# Side-chain swaps in a nanobody against ATP phosphoribosyltransferase

The surface our nanobody covered was a patch of helix, loop and strand, with greasy side chains lying beside charged and polar ones. It belonged to ATP phosphoribosyltransferase from Pseudomonadota, possibly a single domain of the enzyme.

The target sequence: MLARRIQSVQQAQERKYIVFHAPKSALERIAQKLPGAESPTILPLPGSSDKVAVHVVSSERVFWNTLETIQELGASSILVLPIEKMLE

The starting nanobody: QVQLQESGGGLVQAGGSLRLSCAASGRIANNLIMGWFRQAPGKEREFVAAVRWSVGSTYNADSVKGRFTISRDNAKNTVSLQMNSLKPEDTAVYYCAARTGLRINTDEYDYWGQGTQVTVSS

Here is the predicted structure of the unmutated complex.
Amino acid sequence: MLARRIQSVQQAQERKYIVFHAPKSALERIAQKLPGAESPTILPLPGSSDKVAVHVVSSERVFWNTLETIQELGASSILVLPIEKMLE
Amino acid sequence: QVQLQESGGGLVQAGGSLRLSCAASGRIANNLIMGWFRQAPGKEREFVAAVRWSVGSTYNADSVKGRFTISRDNAKNTVSLQMNSLKPEDTAVYYCAARTGLRINTDEYDYWGQGTQVTVSS
Repeated sequence: MLARRIQSVQQAQERKYIVFHAPKSALERIAQKLPGAESPTILPLPGSSDKVAVHVVSSERVFWNTLETIQELGASSILVLPIEKMLE
Repeated sequence: QVQLQESGGGLVQAGGSLRLSCAASGRIANNLIMGWFRQAPGKEREFVAAVRWSVGSTYNADSVKGRFTISRDNAKNTVSLQMNSLKPEDTAVYYCAARTGLRINTDEYDYWGQGTQVTVSS
């Protein structure tokens, strides 16, 4: 009982680190589909005038449907990573 | 923290142009978004346009598309709003605003300037 309650709270608070490439022109449409995406790092990609790398921390769960949606909007090389430790 | 200072407001005839400028000072993060909101008397504050500092991508509200152009100058830490084809409906206090984040089109801006009056007479 107590262990299940702790696990449920921990799962509700779980955050992910999301990394992807995207055209600059798609960033706002993608951002609208990533609820809770905060603290982004946005980097130009060498050899590309219009693509960037984006790293965000998600404050909410990330579902496969969300990843498929941003891929359709132009995101590529999408990684979703657990966060072992985070200092804010 | 970032501090914002607007300039360039004033009185202009309908059909005219104005250029607003906003200087940023202090700590400018990679993920800074800078732009403009406006508030007319008796109306809610509304988003106008903003630019992502690091990569220069922009977003304009539909009401100003084709008439207003936002731009940045990295060397001077400024963002400018070129306002063309001004209408009396554009009369408002214009606020420079900034946030850190990914999404431009949101009301969740954390840093605000003092505001500059733009008045468009008919």

Every structure and outcome here came from computer prediction, and none was measured. Numbering runs sequentially along each chain, without an antibody scheme. Each round made swaps in the nanobody and compared the result with the current lead, initially the starting design.

## Arginine 52 to tyrosine, serine 57 to lysine, asparagine 105 to lysine

In CDR2, Arg52 lay against target Leu27 and formed a salt bridge with Glu28, while Ser57 grazed Lys24 and Leu27. In CDR3, the backbone of Asn105 hydrogen-bonded to Glu28.

Predicted affinity turned out lower. Tyr52 touched target Leu27 and Ile42, Lys57 met Lys24, and Lys105 rested on Glu28. Despite small gains nearby, losing both polar links to Glu28 probably hurt.

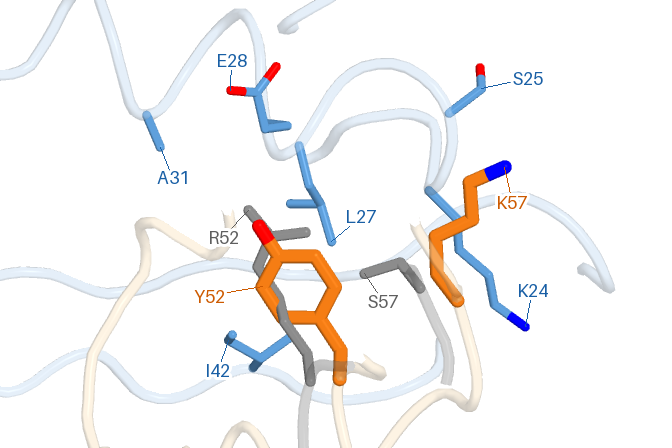
Arginine 52 to tyrosine and serine 57 to lysine near target Lys24, Leu27, Glu28 and Ile42, with old side chains gray, new ones orange and target residues blue. Throughout, dashed lines are the polar contacts of just the one model drawn; the text counts only contacts that most of the models share.

## Leucine 102 to isoleucine

Leu102, in CDR3, nestled against target Ala31, Pro40 and Ile42.

This variant probably bound far worse, and it had no reliable placement on the target. Isoleucine is just as greasy but branches closer to the backbone, so shape seemed to matter.

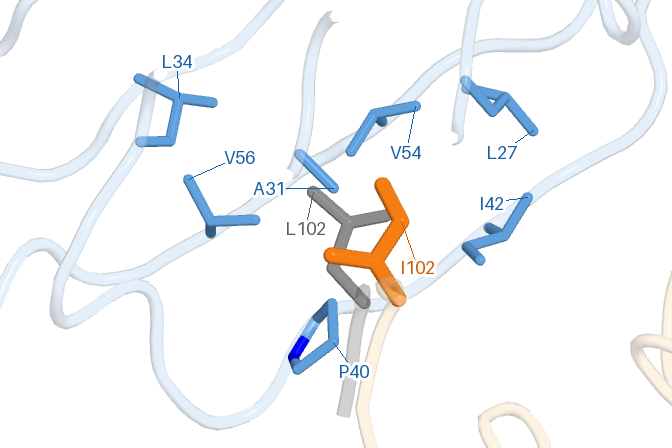
Leucine 102 to isoleucine among target Ala31, Pro40 and Ile42.

## Serine 54 to isoleucine, glycine 101 to aspartate

Ser54 only brushed target Ile42, and Gly101 only brushed Pro40.

According to the prediction, the pair made the binder much worse at holding the target. No trustworthy complex emerged; perhaps one position lacked room for a larger residue.

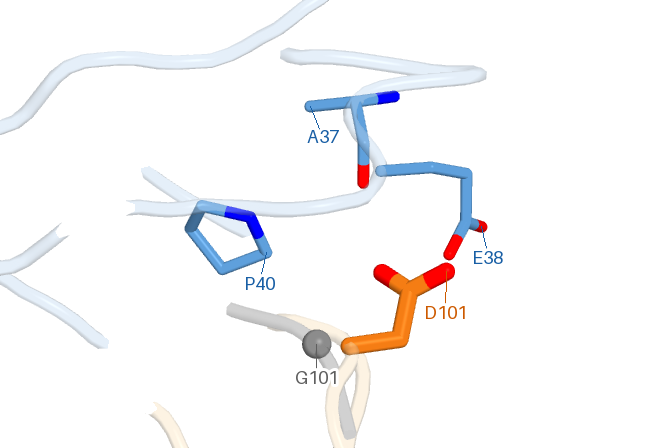
Glycine 101 to aspartate, overlaid on the earlier pose, near target Glu38 and Pro40.

## Valine 55 to glutamine

Val55, in CDR2, touched target Lys24, Ile42 and Val52, and its backbone hydrogen-bonded to Lys24.

Against the current lead, the modelled result was worse. Gln55 kept only Ile42, and binder Leu102 slipped off that residue, although Ile104 gained contact with Glu28. A long polar side chain apparently suited this largely greasy spot poorly.

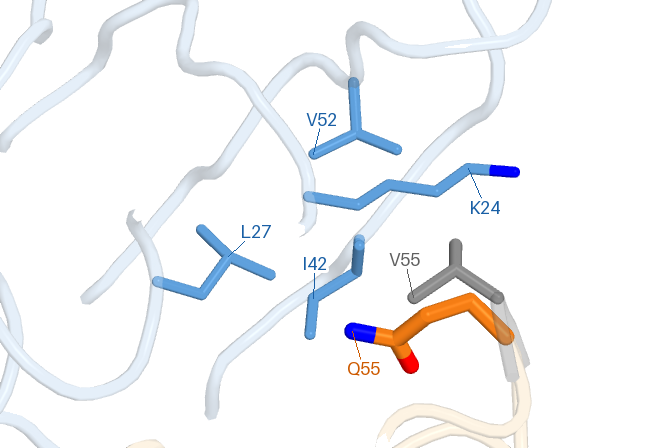
Valine 55 to glutamine beside target Lys24, Ile42 and Val52.

## Asparagine 31 to aspartate

Asn31, in CDR1, leaned on target Pro40 and hydrogen-bonded to its backbone.

Computed affinity came out higher, and this became the current lead. Asp31 still leaned on Pro40 but lost the hydrogen bond, so the contacts did not explain the gain.

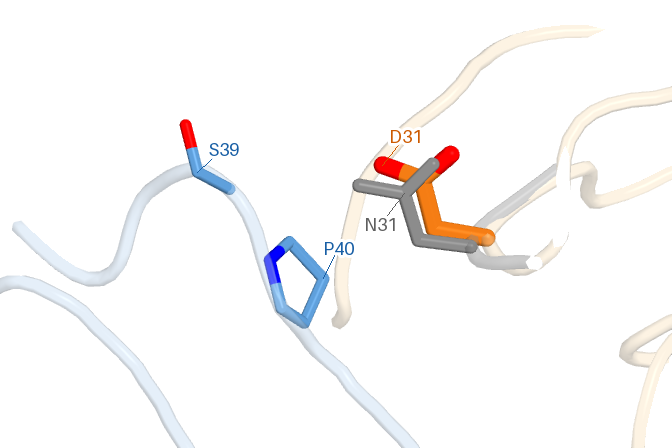
Asparagine 31 to aspartate beside target Ser39 and Pro40.

## Arginine 52 to threonine, leucine 102 to serine, arginine 103 to lysine

Arg52 supplied the salt bridge to target Glu28, Leu102 covered Ala31, Pro40 and Ile42, and Arg103 lay along Ala31 and Gln32.

The variant was expected to bind far worse, and its position was uncertain. Removing a charge partner and a greasy anchor together was a plausible cause.

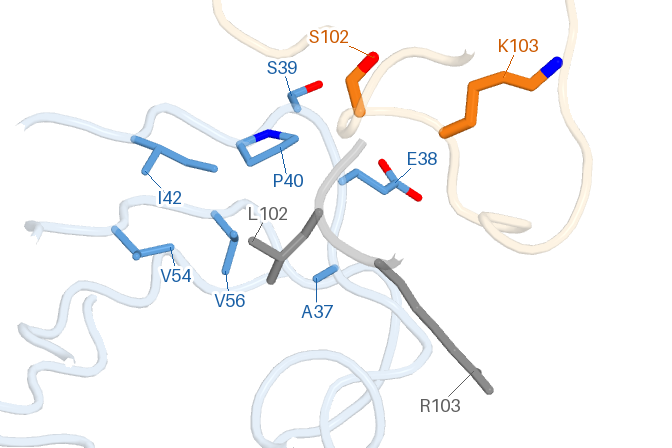
Leucine 102 to serine and arginine 103 to lysine, overlaid on the earlier pose, near target Pro40, Ile42 and Val56.

## Glycine 101 to arginine, leucine 102 to isoleucine, isoleucine 104 to histidine

Gly101 skimmed target Pro40, Leu102 sat against it, and the backbone of Ile104 hydrogen-bonded to Glu28.

The prediction gave this binder a much poorer hold, with no dependable docking. Ile102 had done the same alone, so we learned little about its companions.

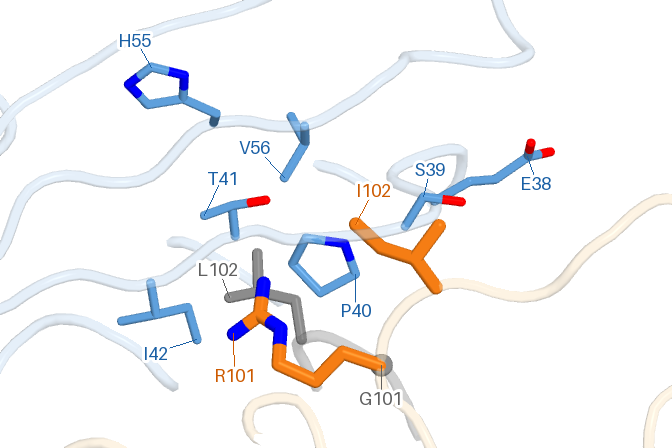
Glycine 101 to arginine and leucine 102 to isoleucine, overlaid on the earlier pose, near target Glu38, Pro40 and Ile42.

## Arginine 52 to alanine, leucine 102 to isoleucine, arginine 103 to serine

Arg52 paired with target Glu28, while Leu102 and Arg103 shared Ala31.

Beside the current lead, this was predicted to be far worse, with no settled arrangement. Ile102 may have sufficed, though alanine also could not form the salt bridge.

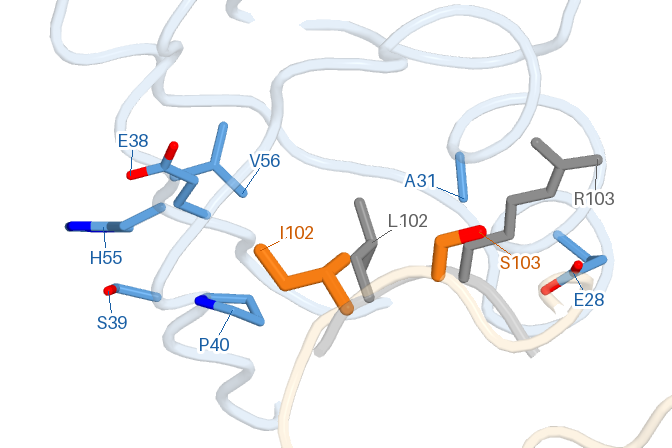
Leucine 102 to isoleucine and arginine 103 to serine, overlaid on the earlier pose, near target Glu28, Ala31 and Pro40.

## Threonine 106 to asparagine

Thr106, in CDR3, made no lasting contact with the target.

Predicted affinity was essentially unchanged, and the swap was not kept. Asn106 made no lasting contact either, which likely explained the indifference.

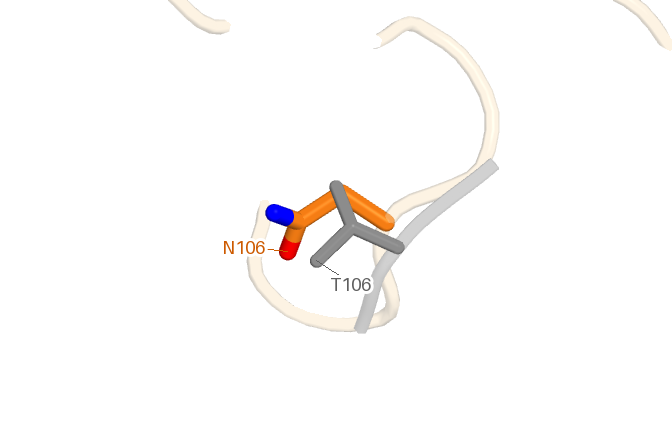
Threonine 106 to asparagine, with no target residue close enough to draw.

## Isoleucine 104 to phenylalanine, aspartate 107 to arginine

Ile104 held target Glu28 through its backbone, and Asp107 had no steady partner on the target.

The variant probably bound far worse, and its placement was unreliable. Either the bulky ring or the charge reversal might have disturbed CDR3.

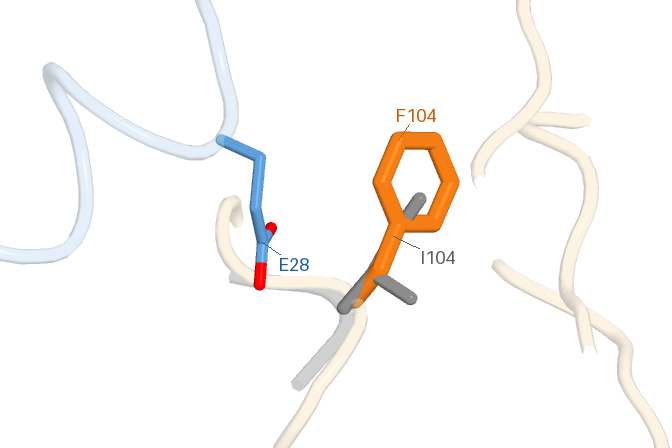
Isoleucine 104 to phenylalanine beside target Glu28.

## Leucine 102 to glycine, isoleucine 104 to valine

Leu102 rested on target Ala31, Pro40 and Ile42, and the Ile104 backbone bonded to Glu28.

By the prediction, the binder held on much less well, and no convincing complex formed. Stripping away the side chain at 102 seemed the likelier cause, though neither swap was tested alone.

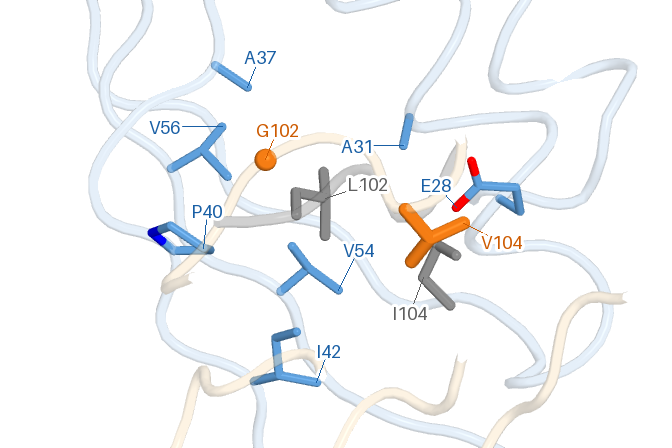
Leucine 102 to glycine and isoleucine 104 to valine, overlaid on the earlier pose, near target Glu28, Ala31, Pro40 and Ile42.

## Valine 55 to leucine, glycine 101 to tyrosine, isoleucine 104 to tyrosine

Val55 sat among target Lys24, Ile42 and Val52, Gly101 grazed Pro40, and Ile104 bonded to Glu28.

The modelled result fell far below the current lead, without a credible binding position. All three residues grew, so crowding was one possibility.

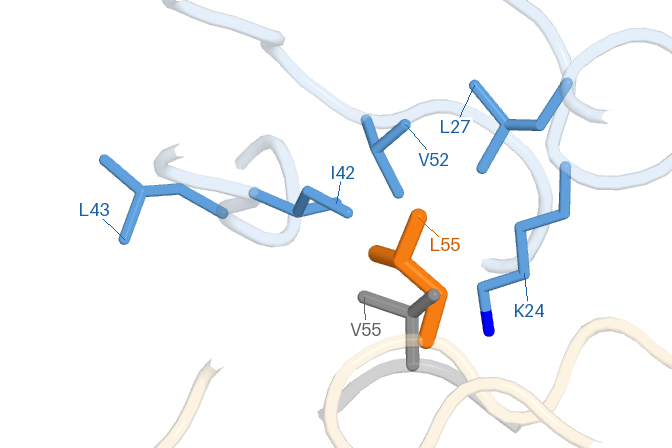
Valine 55 to leucine, overlaid on the earlier pose, near target Lys24, Ile42 and Val52.

## Asparagine 105 to valine, threonine 106 to asparagine

The Asn105 backbone hydrogen-bonded to target Glu28, while Thr106 had no steady contact.

Predicted affinity rose, and both swaps joined the current lead. The Val105 backbone bonded to target Glu28 and Gln32, and Asn106 also bonded to Gln32. Elsewhere, binder Ser54 bonded to the Ile42 backbone and Val55 reached Leu43. Since Asn106 alone had changed little, valine probably helped seat the loop against the helix.

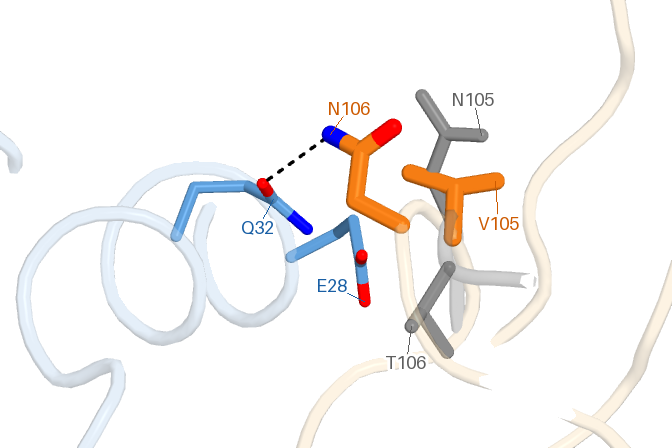
Asparagine 105 to valine and threonine 106 to asparagine beside target Glu28 and Gln32.

## Arginine 52 to histidine, tyrosine 59 to asparagine, arginine 103 to tryptophan

Arg52 and Tyr59 both engaged target Glu28, and Arg103 lay over Ala31 and Gln32.

This variant was expected to bind far worse and could not be placed with confidence. Two contacts with Glu28 were altered at once, though tryptophan's bulk may also have mattered.

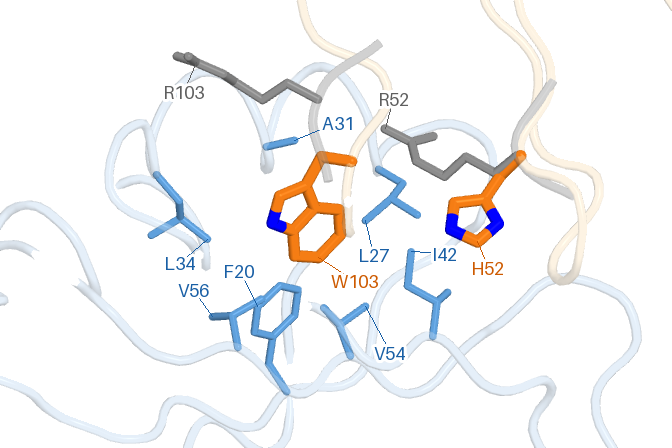
Arginine 103 to tryptophan and arginine 52 to histidine, overlaid on the earlier pose, near target Leu27, Ala31 and Ile42.

## Asparagine 30 to serine, serine 57 to isoleucine, leucine 102 to phenylalanine

Asn30, in CDR1, hydrogen-bonded to the backbone of target Ile42. Ser57 by now rested on Lys24, and Leu102 still touched Ala31, Pro40 and Ile42.

According to the prediction, the binder held the target better, and all three swaps entered the current lead. Ser30 had no steady contact, Ile57 stayed on Lys24, and Phe102 spread across target Leu27, Ala31, Ala37, Pro40, Val54 and Val56. Binder Ser54 and Val55 lost their hydrogen bonds, and Val55 left Leu43. The ring filling a greasy pocket plausibly outweighed those losses, but no variant isolated it.

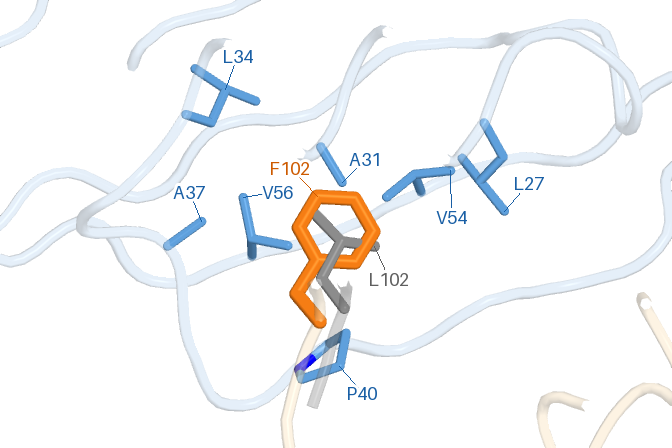
Leucine 102 to phenylalanine among target Leu27, Ala31, Ala37, Pro40, Val54 and Val56.

## Arginine 52 to glutamine

Arg52 still lay on target Leu27 and paired with Glu28.

Against the current lead, the computed outcome was far worse, with no secure placement. Glutamine is shorter and uncharged, so this lone swap suggested that arginine's reach and charge mattered, consistent with every earlier replacement there.

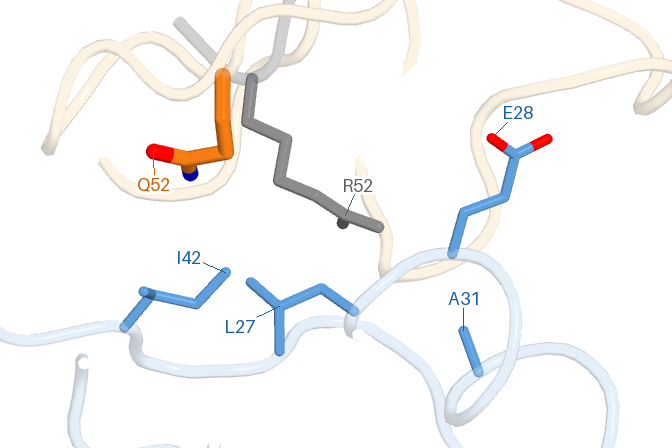
Arginine 52 to glutamine beside target Leu27 and Glu28.

## Valine 55 to tyrosine, asparagine 106 to serine

Val55 now touched just target Ile42, and Asn106 hydrogen-bonded to Gln32.

Predicted affinity dropped sharply, and the complex became uncertain. Tyrosine may have been too large, or serine too short to reach Gln32.

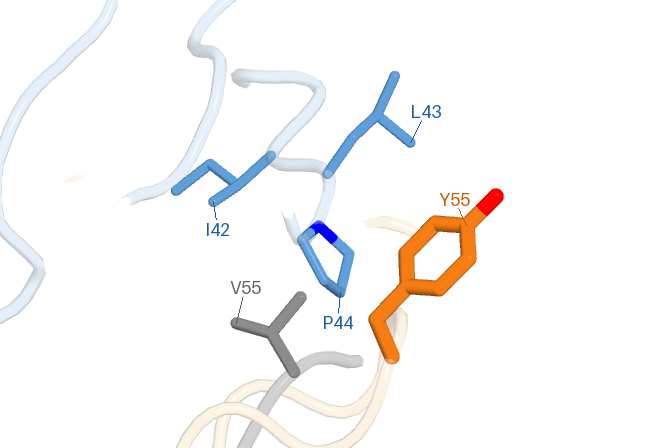
Valine 55 to tyrosine near target Ile42, Leu43 and Pro44.

## What this target wanted

The best design carried Ser30, Asp31, Ile57, Phe102, Val105 and Asn106. It was predicted to bind far better than the start, with a confidently modelled interface.

Its sequence: QVQLQESGGGLVQAGGSLRLSCAASGRIASDLIMGWFRQAPGKEREFVAAVRWSVGITYNADSVKGRFTISRDNAKNTVSLQMNSLKPEDTAVYYCAARTGFRIVNDEYDYWGQGTQVTVSS

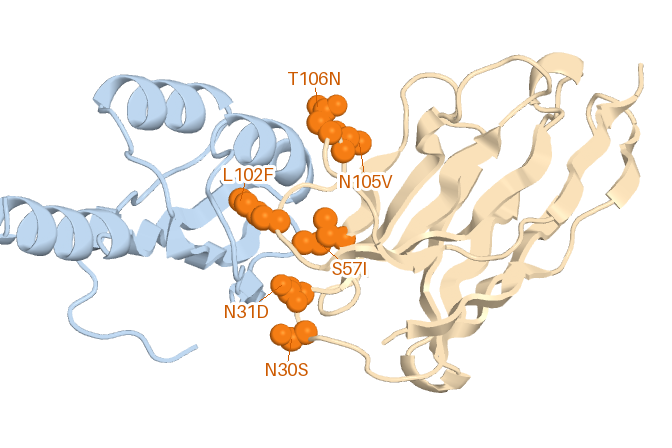
The final complex, with the target pale blue, the binder pale orange and side chains that differ from the start as orange spheres.

The predictions favored a large hydrophobic side chain at binder position 102, with phenylalanine occupying the pocket between the target's helix, loop and strand. They favored arginine at 52, paired with target Glu28, which binder Tyr59 and the backbones of Ile104 and Val105 also held. Val105 and Asn106 together secured target Gln32, with Arg103 alongside. At the edges, compact Val55 suited target Ile42, and aspartate was preferred at 31 for reasons that stayed unclear.

The predictions argued against replacing Arg52, enlarging Val55, or putting isoleucine or a tiny residue at 102. Swaps at Gly101, Arg103 and Ile104 also fared badly, but always in combination, so those warnings were less certain.